# Stepwise mutation of an antibody Fv against pseudoazurin

The target is bacterial pseudoazurin: MKKSLFALLLTASVSAFAANYEVKMLNNGAEGGMVFEPGFVKAAVGDTVTFKPTHKGHWVQSKAVPEGVEGFLSEEDKEFTLKLTKEGVYVYTCPPHRLMNMSGVIQAGKAVNKAQAQAAVEEMEKRAMQNKGRLKKYLEQVK

The starting Fv, numbered sequentially along each chain, is: VH: QVQLVQSGAEVKKPGASVKVSCKAFGYTFTDYDVHWVRQAPGQGLEWVGWIRPDNGFTNYAQKFQGRVTMTRDTSISTAYMELSRLRSDDTAVYYCARLKSIRSKNGIWGQGTMVTVSS VL: DIQMTQSPSSVSASVGDRVTIACRASESIWKILNWYQQRPGKAPQLLIYAASKLQSGVPSRFSGSGSGTDFTLTINSLQPEDFATYYCQQDLEIPFTFGGGTKLEIK

Predicted structure:
Amino acid sequence: MKKSLFALLLTASVSAFAANYEVKMLNNGAEGGMVFEPGFVKAAVGDTVTFKPTHKGHWVQSKAVPEGVEGFLSEEDKEFTLKLTKEGVYVYTCPPHRLMNMSGVIQAGKAVNKAQAQAAVEEMEKRAMQNKGRLKKYLEQVK
Amino acid sequence: QVQLVQSGAEVKKPGASVKVSCKAFGYTFTDYDVHWVRQAPGQGLEWVGWIRPDNGFTNYAQKFQGRVTMTRDTSISTAYMELSRLRSDDTAVYYCARLKSIRSKNGIWGQGTMVTVSS
Amino acid sequence: DIQMTQSPSSVSASVGDRVTIACRASESIWKILNWYQQRPGKAPQLLIYAASKLQSGVPSRFSGSGSGTDFTLTINSLQPEDFATYYCQQDLEIPFTFGGGTKLEIK
């Protein structure tokens, strides 16, 4: 009886596969110029997001992360994989193209820091000169 | 050899326009933004704006909105900056640059173009 | 926009001296700060990127430090070729902005 209970615990742990989501960094995309595609990713804690330098001259910088998560800053033209270690909303941008609203949103599990993420999005939208509303639209998909 | 080569010096009267060219060599022109930075005599550096050559998108510093236009011709790997309604305080050296990105390729600057605005 | 405040505006120093130049950002820019050297009549030359990383070919007497809002360029044992104007520049977000410059002059 106790050996069967131990075996059940082991089989439960085997089912936890992390997903990987790919986000392209593009000069031109379906959603307009200077864009991350997809711009919104719904994921789970433990999943990864890989930023693909499909077009050159781009990198990724965090603008909001859940409490306890280290901010991130990738290298220009390099593939960058982000592991989603905590629940919440991750907001990011391509720094040289911030005024084009080249930005995106990742939700891992519950949106525990949605108010903090919304404040960051509002500030970024205020500064954007083109593609206004893009990042706000992504944040609206956070449930 | 990665290089940016600019057009020659210009002397203009107030109210005129100037168009400065910047030809890129040794890299894929459409891959990276071209920035424009100016420096008045004896003064510091002032960012004017940028253009993405691939798609022609631009952003300009607020100070220059409505007076500056940045364009490019990808067939000759050349960026342009045109500044209109010139004033004497627009007298400066104008640089084009591919600015240094974080943790990667070296930034490069053109040699500069002196624009003198005098009555 | 992120404002960059650089101090002092000028420094008088002798060959062999140690000089420190400060740069302050109006909001956090992490370590996304460049230092440039500009000699008279020349385009700016990159010295330091990412606050502390020396550009290839830059002598080790140059060093940078800081993060967040406060940054420092240090030149140890000044050489004759180091008398120039130095600029910090934030590379975090458009518009990229520069400090007002520090002119380093021979005493």

All structures, and the effect of every sequence change, are inferred from computational predictions rather than measured.

## CDR-H3 and the light-chain loops

Step 1 combines heavy-chain S101R and R103H with light-chain I32F and E93W. Originally, the serine touches target W59 and hydrogen-bonds to E76, the arginine meets target E75, the isoleucine rests on target L73, and the glutamate forms salt bridges with target R98 and R127. Predicted affinity is much lower, and no reliable complex emerges. Losing the salt bridges may contribute, but no mutation is isolated.

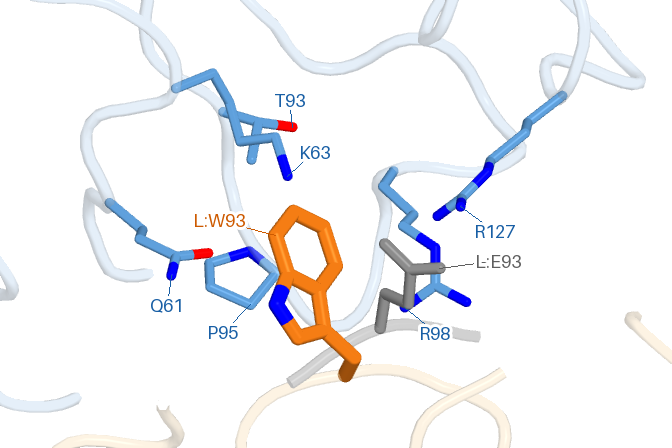
Light-chain E93W near target R98 and R127, with the old side chain gray, the new one orange and target residues blue. Throughout, dashed lines are the polar contacts of just the one model drawn; only those that persist from model to model count as bonds in the text.

Step 2, again from the starting design, makes heavy-chain S104L and light-chain W30Y. The serine only grazes target E76, whereas the tryptophan lies against target G71, F72 and L73. The pair is predicted to be severely damaging. The binding mode becomes uncertain, possibly because a smaller ring covers this hydrophobic patch less well.

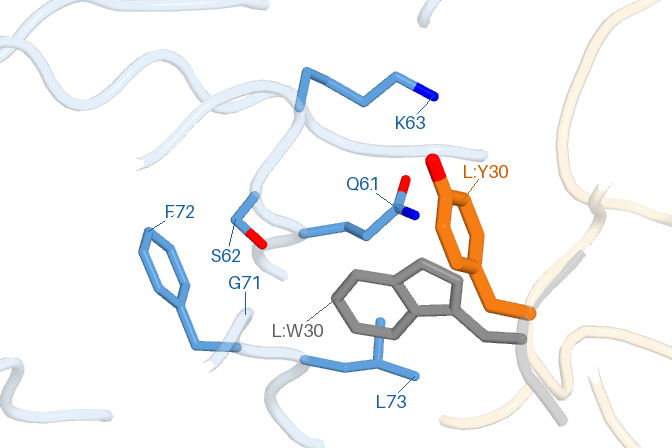
Light-chain W30Y, laid onto the earlier design's pose, near target G71, F72 and L73.

Step 3 makes heavy-chain S101G, removing a side chain that touches target W59 and hydrogen-bonds to E76. The mutation is predicted to be tolerated, with no clear gain, and is not kept. Glycine only brushes those residues, and heavy-chain D33 loses its packing against target H97. The serine's contacts therefore appear dispensable.

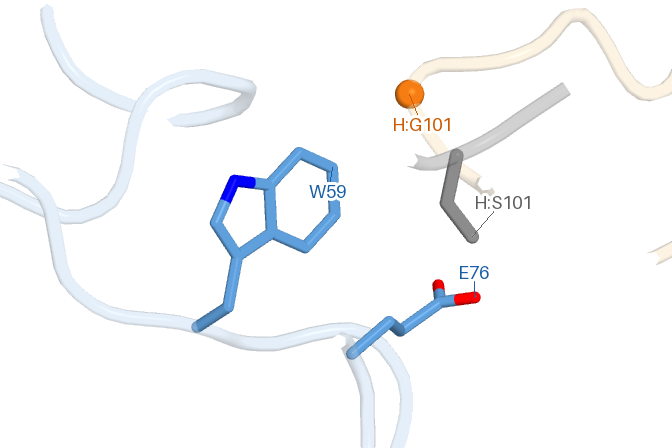
Heavy-chain S101G beside target W59 and E76.

Step 4 introduces heavy-chain T30S, N59T and S101I with light-chain E27Y. On the target, the threonine skims N27, the asparagine touches L99, the serine meets W59 and E76, and the glutamate pairs with R127. Predicted affinity falls far below that of the starting design. Without a dependable structure, the lost salt bridge cannot be weighed against the other changes.

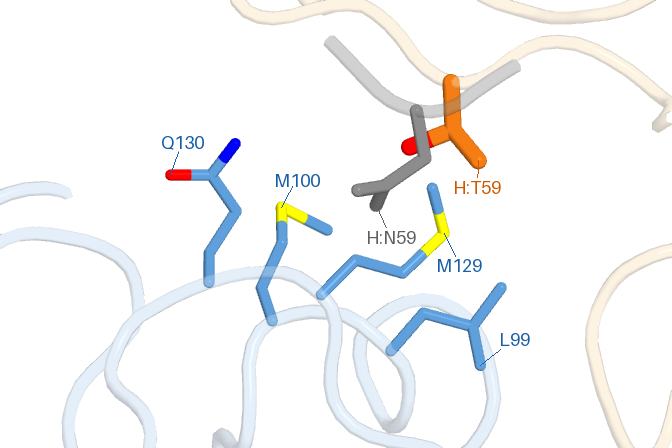
Heavy-chain N59T near target L99, M100 and Q130.

Step 5 makes light-chain I32K alone, at a residue resting on target L73. It is predicted to be strongly damaging, and the Fv can no longer be placed with confidence. The surrounding residues of the starting design may accommodate the longer, charged side chain poorly.

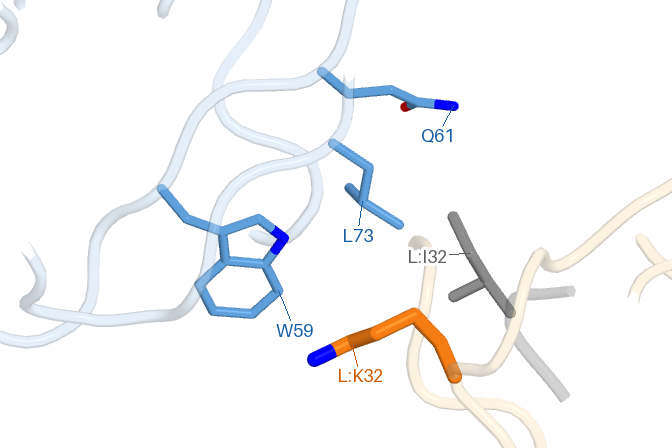
Light-chain I32K near target W59, Q61 and L73.

## CDR-H2 and the CDR3 loops

Step 6 pairs heavy-chain N59T with light-chain I94W. Both original residues touch target L99, and the isoleucine also meets target P96. Predicted affinity is lower than for the starting design. Both replacements still reach L99, and the backbone of the tryptophan hydrogen-bonds to target R98, but its P96 contact is gone. Heavy-chain F57 gains target M34, while heavy-chain D33 and light-chain W30 lose packing against target H97 and F72, respectively. The bulky indole may shift the interface.

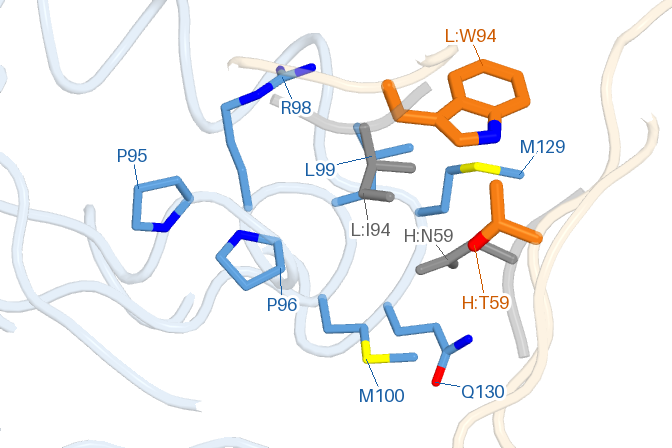
Light-chain I94W and heavy-chain N59T near target P96, R98 and L99.

Step 7 combines heavy-chain R52E, N55S and I102F with light-chain W30Y. The arginine hydrogen-bonds to target N27 and the K56 backbone and touches M34, while the asparagine bonds to the target N27 backbone. The isoleucine covers target W59 and L73, and the tryptophan target G71 to L73. The combination is predicted to be highly damaging. No trustworthy arrangement results, so the cause is unresolved.

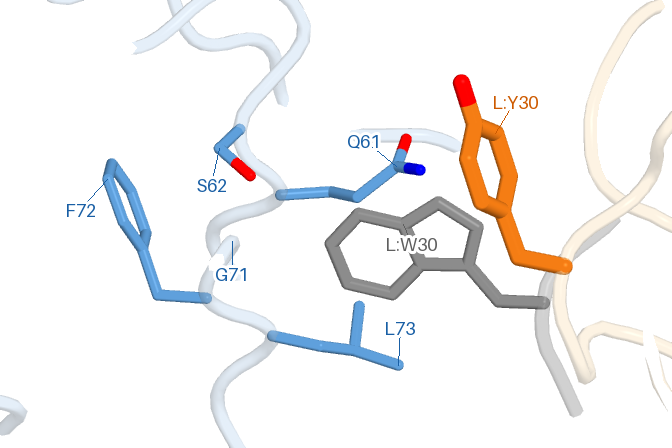
Light-chain W30Y, laid onto the earlier design's pose, beside target Q61, F72 and L73.

Step 8 makes heavy-chain R52E and S104T, replacing the arginine that engages target N27, M34 and K56 and the serine at the edge of target E76. Predicted affinity is far lower, with no well-defined complex. Losing the arginine's hydrogen bonds may matter in this background, but the threonine could equally be responsible.

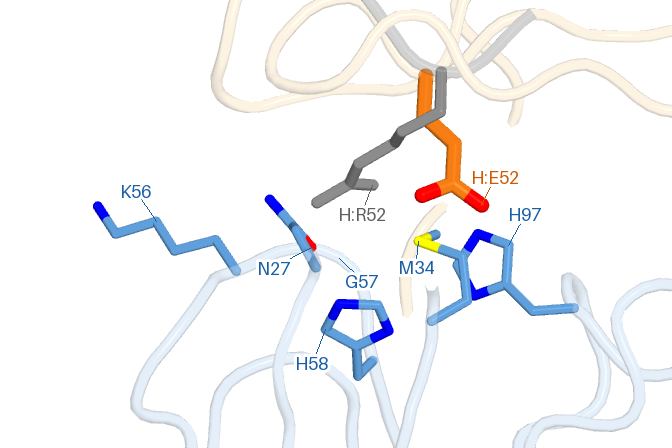
Heavy-chain R52E, laid onto the earlier design's pose, near target N27, M34 and K56.

Step 9 joins heavy-chain F57S to light-chain L92Y. The phenylalanine sits against target G33 and M100, and the leucine against target Q61. These mutations are predicted to be very damaging, and the starting Fv remains the best design so far. The modelled placement is unreliable; serine may leave nonpolar surface uncovered, or tyrosine may crowd its site.

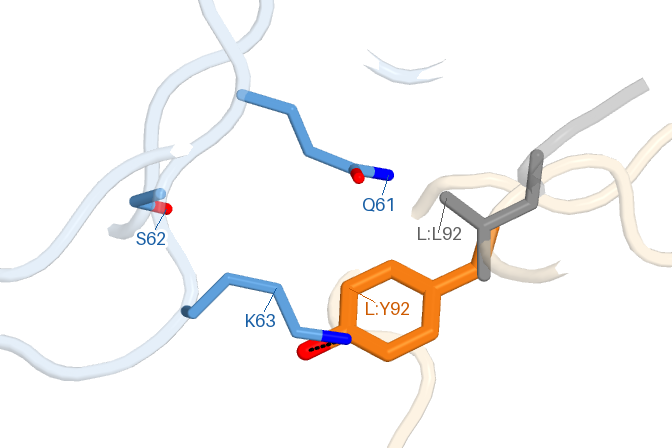
Light-chain L92Y near target Q61, S62 and K63.

Step 10 makes heavy-chain N55L and I102R. The asparagine hydrogen-bonds to the target N27 backbone, and the isoleucine lies on target W59 and L73. Predicted affinity is higher, and both mutations are carried forward. The leucine now contacts target N28, while the arginine keeps L73 and hydrogen-bonds to the target S74 backbone. Arginine's nonpolar stem and polar tip plausibly suit this mixed surface, although either mutation could account for the gain.

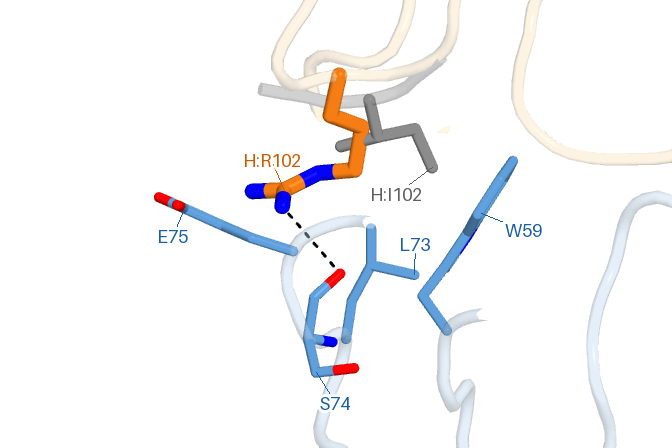
Heavy-chain I102R near target W59, L73 and S74.

## Around the target's P95–M100 loop

Step 11 combines heavy-chain D33Y with light-chain I32K, D91S and I94S. Heavy-chain D33 touches and hydrogen-bonds to target H97. In the light chain, I32 meets target L73, D91 grazes target W59, and I94 contacts target P96 and L99 while its backbone bonds to R98. The set is predicted to be advantageous and becomes the best design so far.

Light-chain S94 retains the target R98 and L99 contacts and adds hydrogen bonds to the backbones of target P95 and P96, suggesting that a small polar residue fits closely against this loop. Heavy-chain Y33 and R52 both bond to target H97. Heavy-chain L55 gains target N27 and heavy-chain R102 pairs with target E75, while CDR-H1 loses packing against target K56 and G57. Light-chain K32 rests on target L73; since it is predicted to be damaging alone in step 5, its effect probably depends on the other residues. No single mutation can be credited.

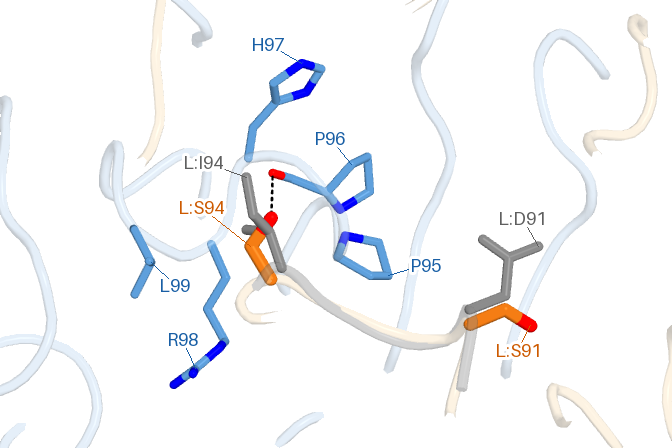
Light-chain I94S and D91S beside target P95 to L99.

Step 12 introduces heavy-chain T58Y and N59W with light-chain E93I and S94Q. The threonine's backbone bonds to target Q130, and the asparagine lightly contacts the region around target L99. The glutamate forms salt bridges with target K63 and R98, and the serine bonds to target P95, P96 and R98. Predicted affinity is much lower, and the geometry is uncertain. Lost charge pairing and added bulk are both plausible causes.

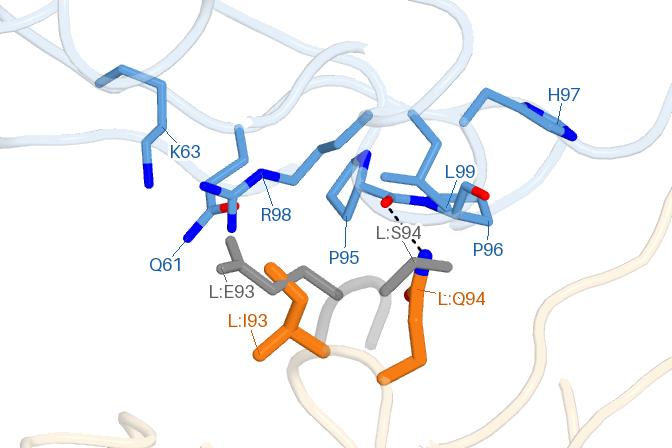
Light-chain S94Q and E93I near target K63, P95, P96 and R98.

Step 13 makes heavy-chain F57W and light-chain W30S, where the existing rings cover target M34 and M100, and target Q61 and L73, respectively. The pair is predicted to be severely damaging and is discarded. No convincing complex forms in the prediction. Removing the light-chain ring may expose a nonpolar patch, or the larger heavy-chain ring may fit poorly.

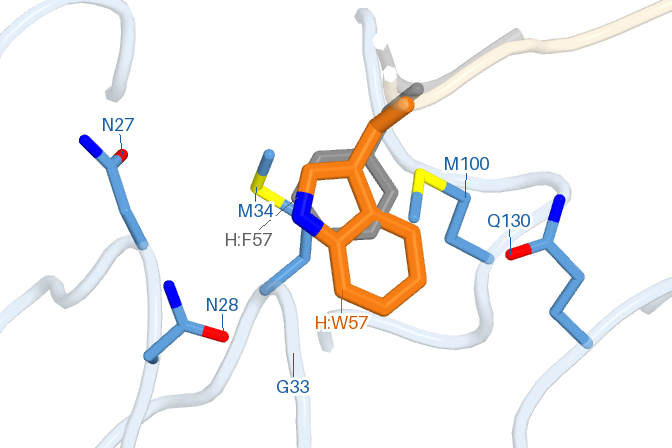
Heavy-chain F57W near target G33, M34 and M100.

Step 14 makes light-chain S94Q alone, replacing the serine that bonds to target P95, P96 and R98 and touches L99. Predicted affinity is far lower, so serine stays. Glutamine preserves the other contacts but loses the backbone-to-backbone bond with P95. Light-chain E93 also leaves P95, light-chain D1 loses its salt bridge with target R98, and heavy-chain W50 moves from target H97 to P96. The longer side chain probably disturbs the close fit between the loops, and could be enough to explain step 12.

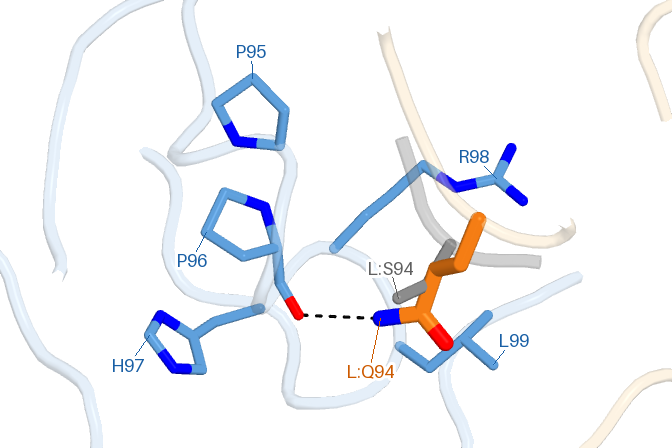
Light-chain S94Q beside target P95, P96, R98 and L99.

## Heavy-chain loops facing target N27, H97 and E76

Step 15 makes heavy-chain R52E alone. At this point the arginine hydrogen-bonds to target N27 and H97 and touches M34. The charge reversal is predicted to be advantageous and is carried forward. Glutamate only brushes M34, while heavy-chain F57 gains target G33 and the heavy-chain R102 backbone bonds to target E76. The glutamate's own contacts do not explain the gain; removing arginine may let the loops settle differently. The contrast with steps 7 and 8 could reflect either the changed background or their accompanying mutations.

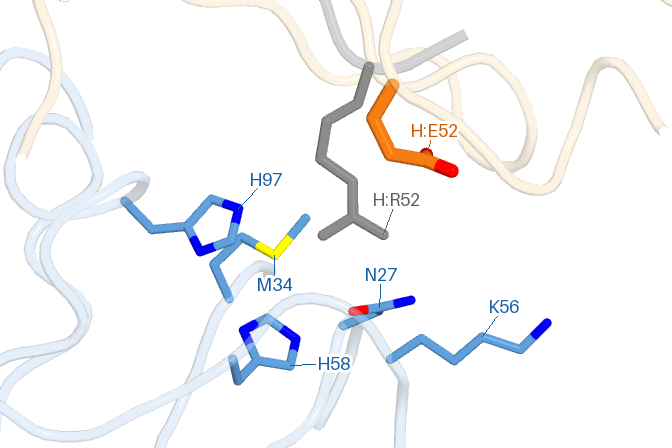
Heavy-chain R52E near target N27, M34 and H97.

Step 16 makes heavy-chain D54E, at a residue that now has no persistent target contact. Predicted affinity is essentially unchanged, and aspartate is retained. Glutamate makes no lasting contact either, consistent with a conservative change outside the contact surface.

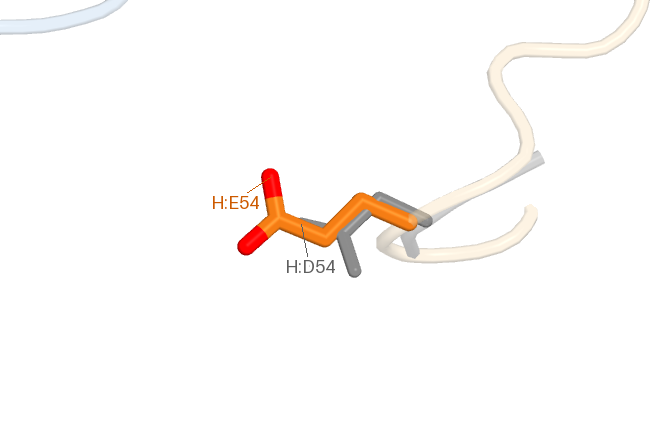
Heavy-chain D54E, with no target residue close enough to be drawn.

Step 17 combines heavy-chain Y33S, L55F and R102H with light-chain L92S. In the heavy chain, Y33 bonds to target H97, L55 touches target N27, and R102 lies along target E76 and the like-charged K78. Light-chain L92 contacts target Q61, L73 and P95. The set is predicted to be strongly damaging and yields no reliable structure. The serines may be too short to maintain the former contacts, though the individual effects cannot be separated.

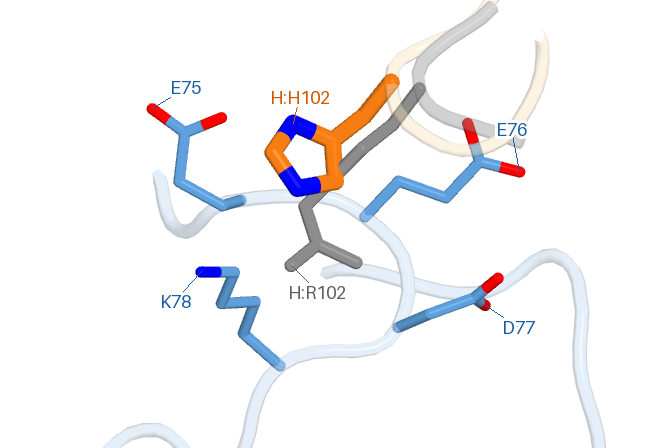
Heavy-chain R102H near target E75, E76, D77 and K78.

## The interface as a whole

The best design overall comes from step 15: VH: QVQLVQSGAEVKKPGASVKVSCKAFGYTFTDYYVHWVRQAPGQGLEWVGWIEPDLGFTNYAQKFQGRVTMTRDTSISTAYMELSRLRSDDTAVYYCARLKSRRSKNGIWGQGTMVTVSS VL: DIQMTQSPSSVSASVGDRVTIACRASESIWKKLNWYQQRPGKAPQLLIYAASKLQSGVPSRFSGSGSGTDFTLTINSLQPEDFATYYCQQSLESPFTFGGGTKLEIK

It carries heavy-chain D33Y, R52E, N55L and I102R and light-chain I32K, D91S and I94S. Its predicted affinity is far higher than that of the starting Fv, and its interface is modelled with confidence.

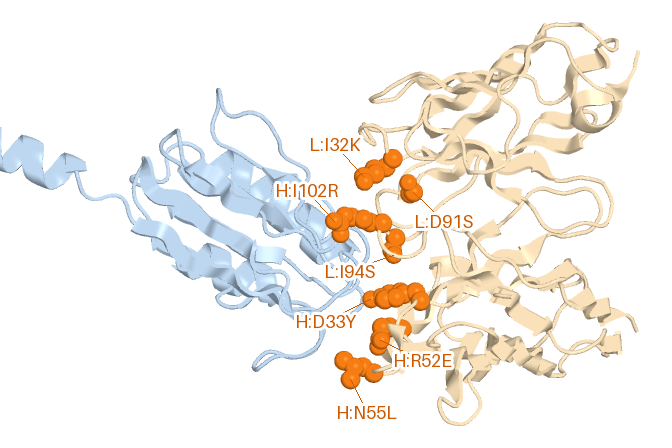
The final complex, with the target pale blue, the binder pale orange and side chains that differ from the start shown as orange spheres.

The predictions favor a close fit to the target's P95–M100 loop. A small polar serine at light-chain position 94 bonds to the loop's backbone, and acidic light-chain E93 pairs with target K63 and R98, joined at R98 by light-chain D1. Aromatic residues surround this core: heavy-chain Y33 and W50 at target H97, heavy-chain F57 at target G33, M34 and M100, and light-chain F96 at target P96.

On one flank, the favored design covers target L73 with the nonpolar surfaces of light-chain W30, K32 and L92. It places heavy-chain R102 and R103 along the neighboring acidic loop, where R103 forms salt bridges with target E76 and D77. On the other flank, it sets heavy-chain L55 against target N27 and, in this background, prefers glutamate to arginine at heavy-chain position 52.

The predictions argue most directly against glutamine at light-chain position 94, and against light-chain I32K without accompanying changes. They also disfavor replacing light-chain W30, L92 or E93 or heavy-chain F57, although that evidence comes only from combined mutations.